# A nanobody against an XRE family transcriptional regulator

The target was an XRE family transcriptional regulator from Eubacteriales, possibly a single domain of the full protein.

Target sequence: MPIRYKVNIIAALKEAGYSTYKLRKEKLLGEATLQKFRNEELVSWDNIATVCQLLCCQPGDLMEYIPEQPHPQEGV

Starting nanobody (VHH): QVQLVESGGGLAQAGGSLRLSCAASGRTDSIKIVAWFRQPPGKEREFVAAGSASSDRTYYADSVKGRFTISRDNAKNTVYLQMNSLKPEDTAVYYCAARDGGFTQKAERYDYWGQGTQVTVSS

In silico complex, binder last:
């Protein structure tokens, strides 16, 4: 399913003042979740909600659906 | 197209107060974050404060926490920066900026900018 992050989540958090050290120390996001963001992998909806709270944004600011498959040609 | 106009800058004594205003016009319904940046003499532009256009969420640089307060008046499409306990190091051109996205301290992420207003704090 081609749901993609449209921003670098780790960079966006750092740009808002949330270093990965701070995120772990304050128990906002765990190391496994941070590694998934680094690899652009799926995380839980609870983790997405945490990012939205920290950045004051909506999930649609973080991700989008990108249809990758072309429509089949009309054959004959 | 969004236009931002700052006002309220000027001269202040150390320990004094000023209130800056940022009036927004145009297609303001897409704006999610309004922020204040400042550029001290000879330095890079730096983040000061930001607020959500739709909630009470606010953000402050460590250097201004407890002294500056951001607020908004949605009926007037205006964001305010109340600056108290001013210090000479607060001397800068203050800019209002806005974006359609989540909070960030990076000036390069902001799409709309005012022309700036000078704040000068003397000892």
């Amino acid at each position: 399913m081609p749901i993609r992050y449209k921003v670098n989540i780790i960079a966006a958090l750092k740009e808002a003042g949330y270093s990965t050290y701070k995120l772990r120390k304050e128990k906002l996001l765990g190391e496994a979740t941070l590694q998934k963001f680094r690899n652009e992998e799926l995380v839980s909806w609870d983790n997405i909600a945490t990012v939205c709270q920290l950045l004051c944004c909506q999930p649609g600011d973080l991700m989008e659906y990108i249809p990758e498959q072309p429509h089949p040609q009309e054959g004959v | 197209q969004v236009q931002l106009v700052e006002s309220g800058g000027g001269l202040a004594q150390a320990g004094g107060s000023l209130r800056l205003s940022c009036a927004a016009s145009g297609r303001t319904d897409s704006i999610k974050i309004v922020a204040w940046f400042r550029q001290p003499p000879g330095k890079e532009r730096e983040f000061v404060a930001a607020g959500s256009a739709s909630s009470d969420r606010t953000y402050y640089a460590d250097s201004v926490k407890g002294r500056f307060t951001i607020s908004r008046d949605n009926a007037k499409n205006t964001v305010y920066l109340q600056m108290n306990s001013l210090k000479p190091e607060d001397t800068a051109v203050y800019y209002c900026a806005a974006r359609d996205g989540g909070f960030t301290q990076k000036a390069e992420r902001y799409d709309y900018w005012g022309q700036g207003t000078q704040v000068t704090v003397s000892s």

Residues are numbered sequentially along each chain, not by an antibody scheme. Every structure and effect here was predicted by computation, with nothing measured in the laboratory.

The starting nanobody used all three binding loops. In CDR1, K32 formed a salt bridge with target D61. In CDR2, R57 and Y59 flanked target C56 and hydrogen-bonded to target Y18 and the L54 backbone, respectively. CDR3 lay across two helical segments of the target: binder F103 rested on A16 and L55 and paired backbones with L55, while binder Q105, K106 and R109 gathered around E15.

## 1. F103P and R109Y

The modelled interface deteriorated sharply, and the mutant could not be placed reliably. Proline lacks both an amide hydrogen and the aromatic ring that F103 laid against target A16 and L55. Tyrosine cannot replace the salt bridge from R109 to target E15. Either CDR3 loss could have been responsible.

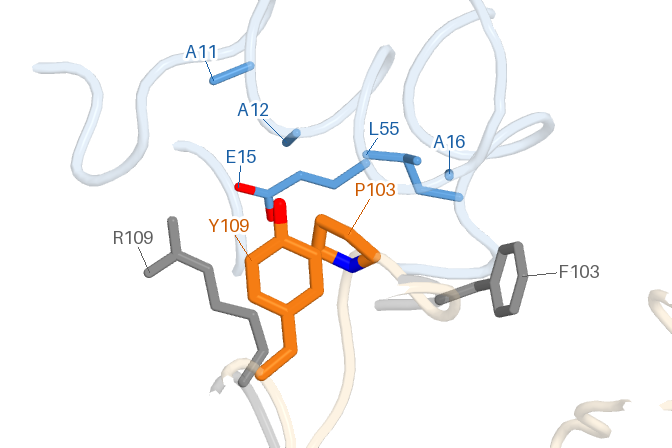
F103P and R109Y laid onto the parent's pose near target E15, A16 and L55, with old side chains gray, new ones orange and target residues blue. Each close-up shows one of several predicted models, with close polar atoms joined by dashes; only those that persist from model to model count as bonds in the text.

## 2. Q105S

This CDR3 substitution was predicted to impair binding and left the pose uncertain. Q105 had paired backbones with target E15 while lying against E15 and A16. Serine retains the same backbone groups, which suggests that the longer side chain also mattered.

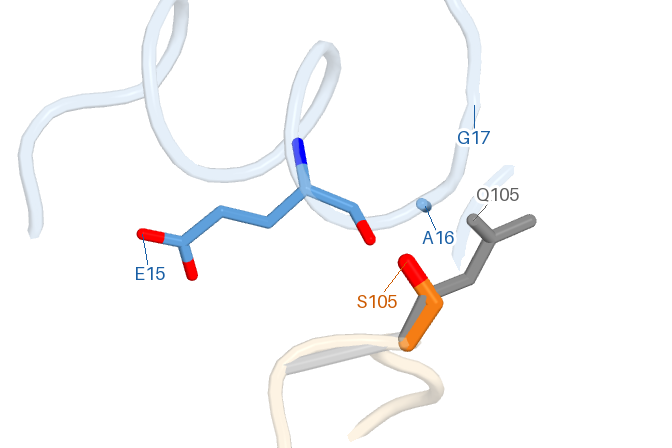
Q105S laid onto the parent's pose beside target E15, A16 and G17.

## 3. Q105K

Predicted affinity was much lower with lysine, and no dependable pose emerged. A long, positive side chain might seem suited to the acidic target E15, but glutamine's hydrogen bond had run between backbones. Length and charge alone were apparently insufficient here.

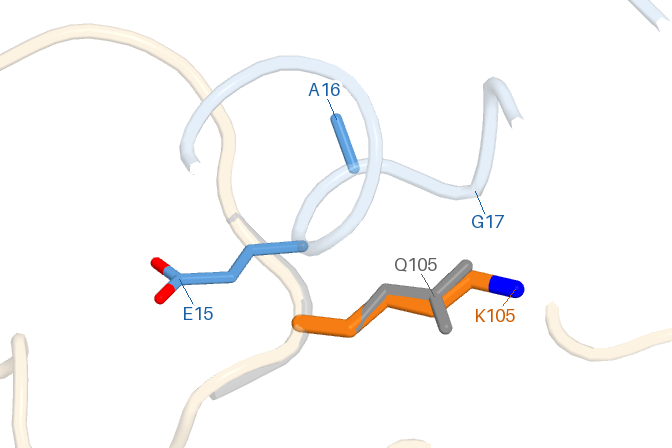
Q105K laid onto the parent's pose next to target E15, A16 and G17.

## 4. R57I and R109L

The calculation strongly disfavored this pair and gave no clear binding mode. Binder R57 had hydrogen-bonded to target Y18, and R109 had paired with the charge of target E15. Hydrocarbon side chains can do neither, though the cost could not be divided between the two sites.

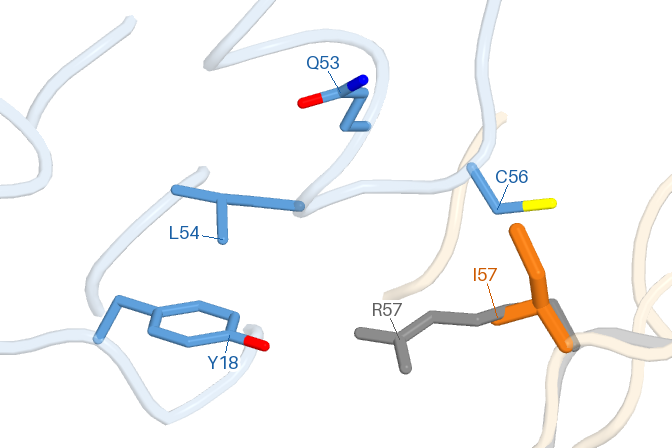
R57I laid onto the parent's pose among target Y18, Q53, L54 and C56.

## 5. G102I

This substitution was expected to enhance affinity, and the mutant became the parent sequence. Glycine in CDR3 had only grazed target L55, C56 and C57, whereas isoleucine settled against L55, C57 and D61. It probably filled an underused, largely nonpolar space. CDR2 also gained contacts: R57 and Y59 hydrogen-bonded to the target Q53 backbone, and Y59 leaned on target L54.

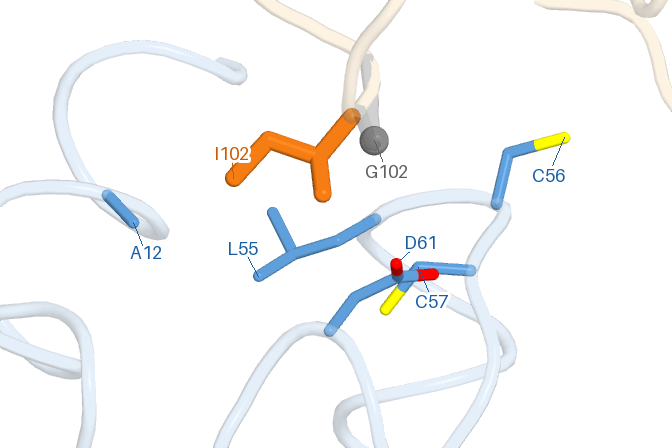
G102I with target L55, C56, C57 and D61.

## 6. I102N

Predicted affinity fell with asparagine. Binder residue 102 still touched target L55 but lost C57 and D61. The two side chains are similar in size, so the difference suggests that this patch suits a branched hydrocarbon better than a polar amide.

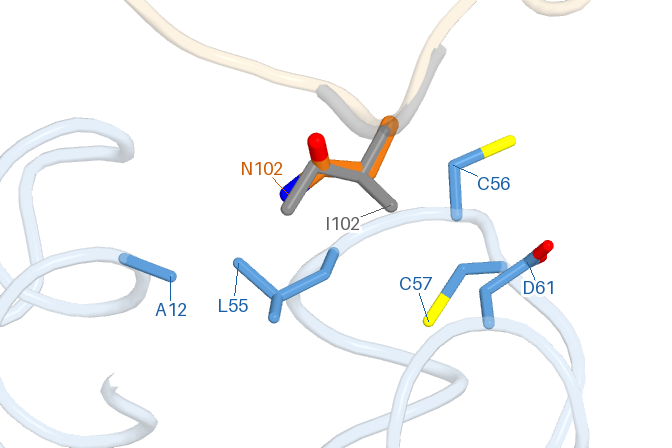
I102N near target L55, C57 and D61.

## 7. R57Y and Q105K

Together these were predicted to impair binding severely, leaving the placement unresolved. In the parent sequence, R57 hydrogen-bonded to the target Q53 backbone, and Q105 to the backbones of target E15 and A16. Q105K had already fared badly alone in the starting design, so the result said little about tyrosine at 57.

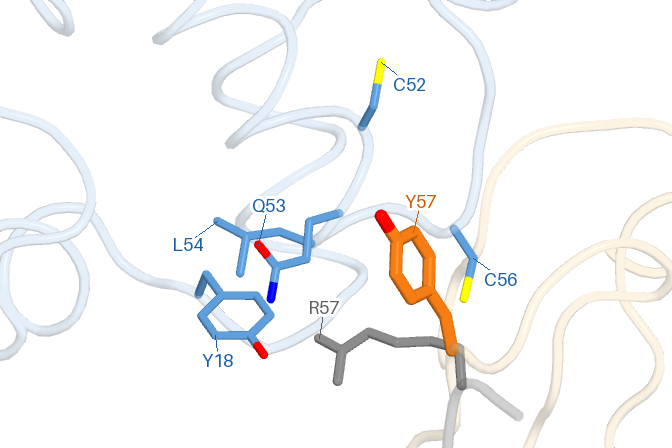
R57Y beside target Y18, Q53, L54 and C56.

## 8. I33R and T104V

This mutant was expected to reduce affinity greatly and had no reliable pose. I33 in CDR1 had rested on target C56, a small, fairly nonpolar surface that may accommodate arginine poorly. T104 in CDR3 had only brushed target E15 and A16, and valine removed its hydroxyl. The two effects were not separated.

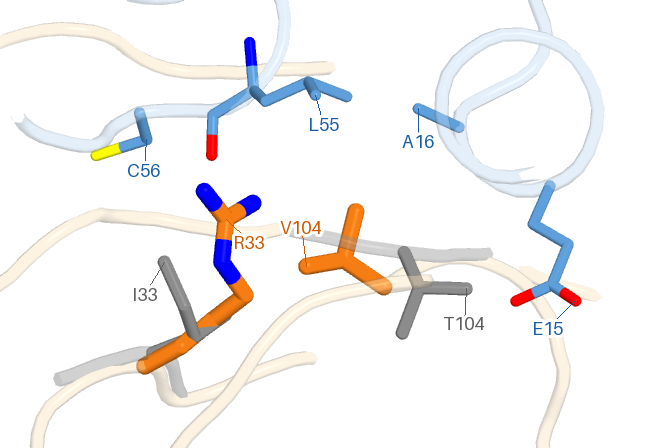
I33R and T104V laid onto the parent's pose near target E15, A16, L55 and C56.

## 9. Y59L and Q105Y

The modelled interface became far poorer, with no trustworthy placement. Binder Y59 had hydrogen-bonded to the backbone of target Q53, L54 and C56, which a leucine side chain cannot do. At 105, a rigid ring replaced the flexible glutamine beside target A16. Either change may have unseated its loop.

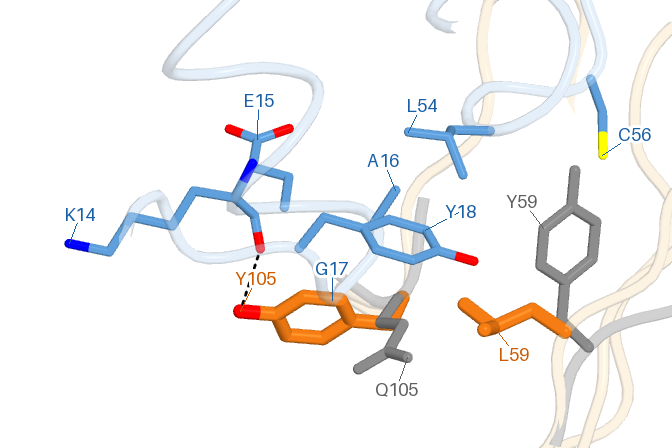
Y59L and Q105Y with target E15, A16, Y18, L54 and C56.

## 10. Y59K and Q105R

Predicted affinity was much higher, and both substitutions entered the parent sequence. K59 gave up tyrosine's hydrogen bonds to the target Q53 and C56 backbone, kept the one to L54 and added one to Y18, while still lying along L54 and C56. R105 preserved the backbone pairing with target E15 and the contact with A16, though not the hydrogen bond to A16.

Elsewhere, binder F103 reached target C56, and binder K65 no longer sat near the like charge of target K22. Binder I33 left target C56, and R57 lost its bond to target Q53. Lysine's reach and terminal donor plausibly suited position 59, but neither substitution was tested alone.

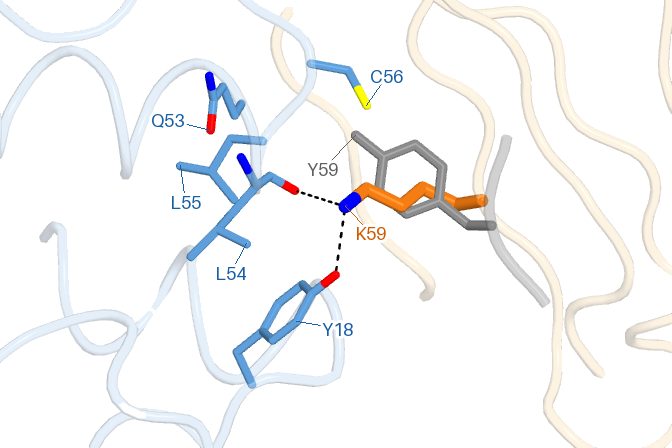
Y59K among target Y18, Q53, L54 and C56.

## 11. I102T and F103V

The calculation heavily disfavored these smaller CDR3 residues. T102 still touched target L55 and C57. V103 kept the backbone pairing with target L55 but no longer reached A16. Binder S52 gained contact with target C56, yet K106 lost its salt bridge to target E15, and binder D100 approached the like-charged target D61. Reduced nonpolar bulk may have let the loop shift unfavorably.

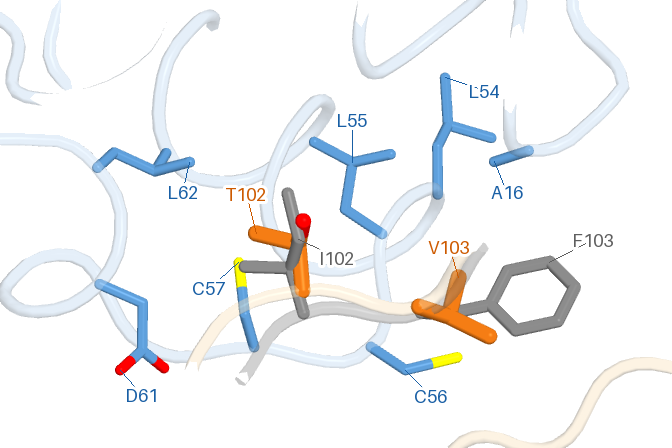
I102T and F103V against target A16, L55, C57 and D61.

## 12. K32N and R109N

The modelled interface improved, and this mutant became the parent sequence. Both substitutions exchanged a salt bridge for a hydrogen bond: residue 32 moved from target D61 to the C56 backbone, and residue 109 stayed with target E15. Binder S52 and S55 also closed onto target C56. Exposed salt bridges often contribute little, and the shorter amides may have allowed closer seating, although their separate contributions were unknown.

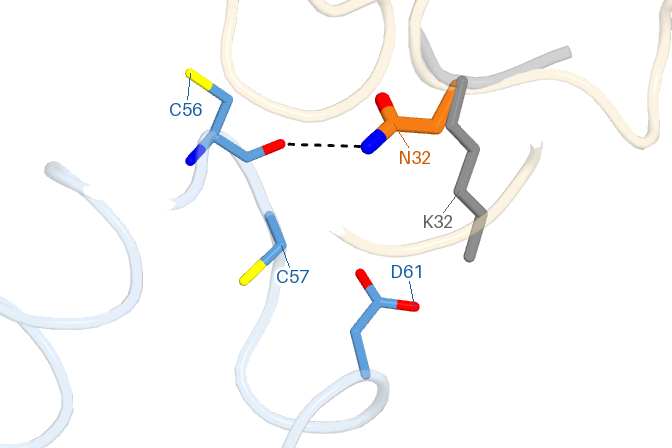
K32N beside target C56, C57 and D61.

## 13. R57Y and F103Y

This pair was expected to reduce affinity. Y57 retained arginine's contact with target Q53 but lost C56, while Y103 reproduced phenylalanine's contacts without a new bond from its hydroxyl. Binder S55 also left target C56, and R105 lost a hydrogen bond that it made to the target A16 backbone in this parent. The rim of the interface seemed to loosen, through either substitution or both.

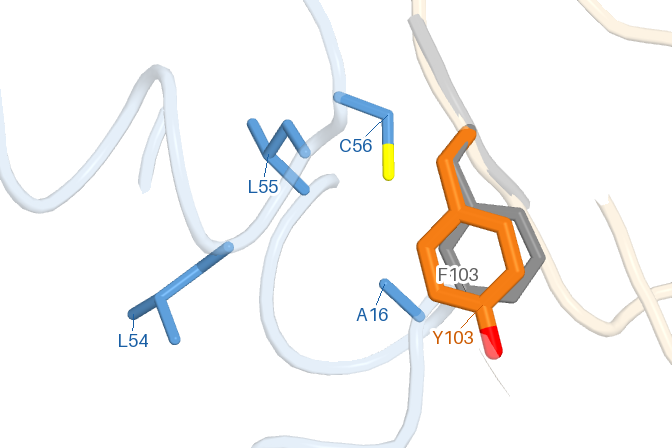
F103Y with target A16, L54, L55 and C56.

## 14. K59H and R105N

Binding was predicted to be far weaker, and the pose became indeterminate. K59 had bridged target Y18 and the L54 backbone, while R105 had hydrogen-bonded to the backbones of target E15 and A16. Histidine and asparagine can both donate hydrogen bonds, but they are shorter and largely uncharged, so lost reach or charge was a plausible cause.

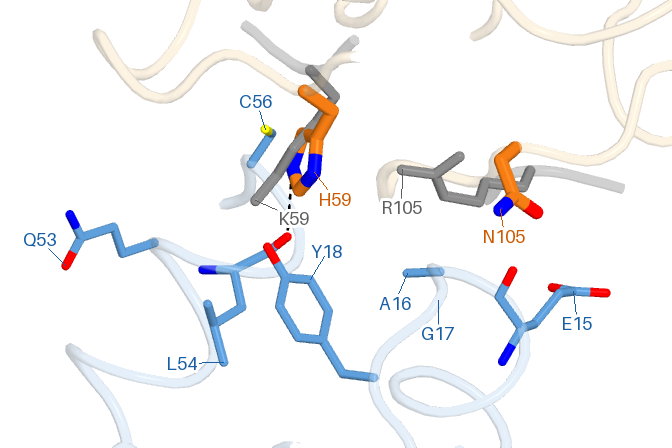
K59H and R105N near target E15, A16, Y18, L54 and C56.

## 15. I102V and T104V

Although both substitutions were conservative, predicted affinity dropped steeply. V102 still met target L55 and C57, with one carbon fewer. V104 touched target E15 but lacked the hydrogen bond that T104 had by then formed to its backbone. Binder S55, R105 and K106 also lost interactions with target C56, A16 and E15, respectively. The missing hydroxyl may have disturbed CDR3, but the smaller residue at 102 could also have contributed.

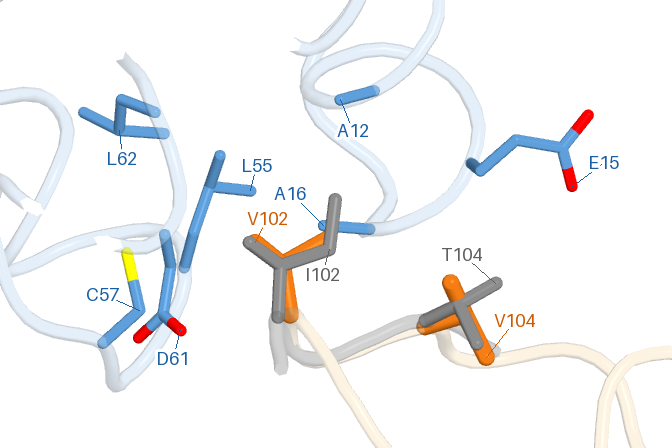
I102V and T104V beside target E15, A16, L55 and C57.

## 16. K59Y and I102G

Restoring these two starting residues was strongly disfavored by the calculation, and no stable placement was found. The mutant gave up the lysine that bonded to target Y18 and the isoleucine that covered target L55 and C57. The latter loss fitted the earlier benefit of G102I alone, but the share due to position 59 remained open.

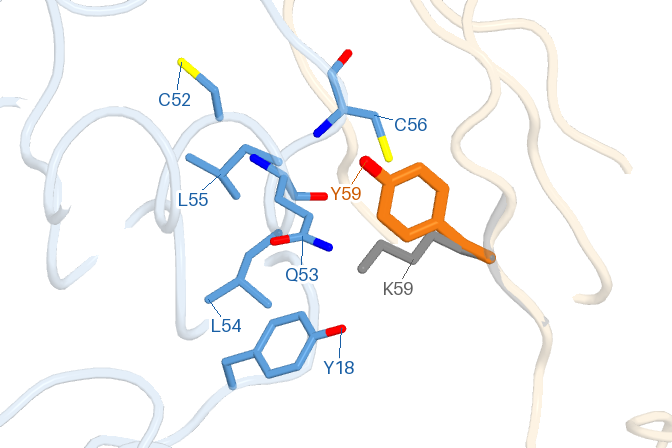
K59Y laid onto the parent's pose near target Y18, L54 and C56.

## 17. N32I and S55L

These substitutions were predicted to impair binding greatly. I32 lost asparagine's hydrogen bond to the target C56 backbone and barely reached the surface, while the new CDR2 leucine made no lasting contact. Binder S52 and S54 lost their bonds to target C56 and Q58. New contacts from binder I33 to target C56, and from R57 to the target C52 and C57 backbone, did not compensate. This edge appeared to suit small polar residues.

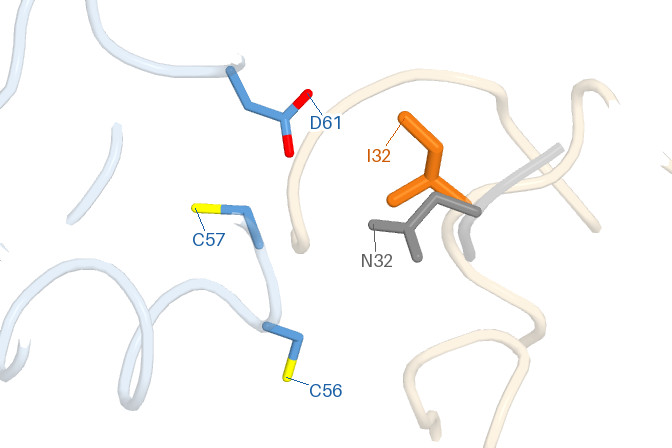
N32I next to target C56, C57 and D61.

## 18. R57V

The modelled interface deteriorated. Like arginine, valine lay against target Q53 and C56, and binder K59 even gained a hydrogen bond to the Q53 backbone. Binder S55 lost touch with target C56, but the contacts offered no full explanation.

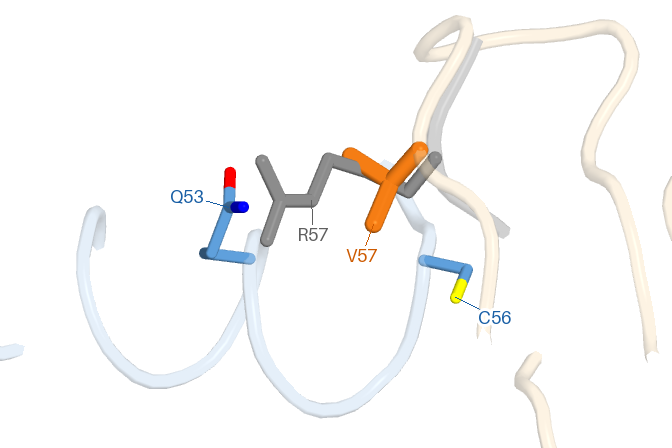
R57V with target Q53 and C56.

## The final design

The best design was mutant 12, carrying K32N, Y59K, G102I, Q105R and R109N. Its interface was modelled with confidence, and its predicted affinity was much higher than that of the starting nanobody.

Final sequence: QVQLVESGGGLAQAGGSLRLSCAASGRTDSINIVAWFRQPPGKEREFVAAGSASSDRTKYADSVKGRFTISRDNAKNTVYLQMNSLKPEDTAVYYCAARDGIFTRKAENYDYWGQGTQVTVSS

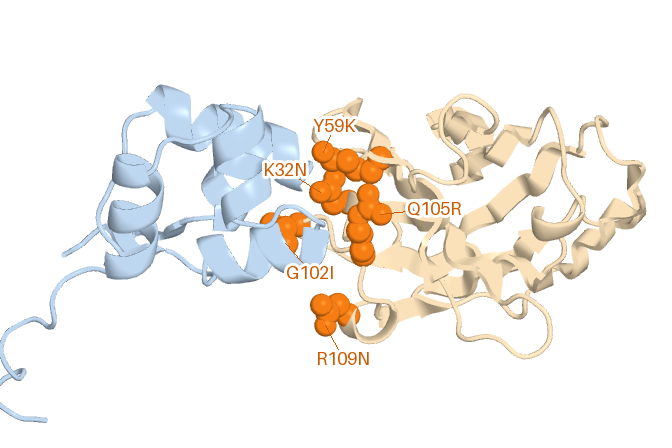
The final complex, with the target pale blue, the binder pale orange and side chains that differ from the start shown as orange spheres.

## What this target wants from a binder

The predictions favored a hydrophobic center over target A16, L55, C56 and C57, supplied by binder I102 and F103, with F103 also pairing backbones with L55. The clearest evidence concerned position 102, where isoleucine outperformed both glycine and asparagine in single substitutions.

Around that center, the calculations favored polar side chains of suitable length, many of them bonding to the target backbone. Compact N32, S52, S54 and S55 lined the target loop from C56 to Q58. Long R57 lay against target Q53 and C56, and K59 linked target Y18 and L54. Around target E15, the preferred set was T104, R105, K106 and N109, with K106 providing the salt bridge. Many of these preferences came from paired substitutions, and S52, S54 and K106 were never varied.

The predictions argued against shrinking the hydrophobic center, replacing the polar rim with hydrocarbons, or placing serine or lysine at 105. They also discouraged adding positive charge merely because an acidic residue is nearby, since the best design had traded away the starting salt bridges at 32 and 109 for neutral hydrogen bonds.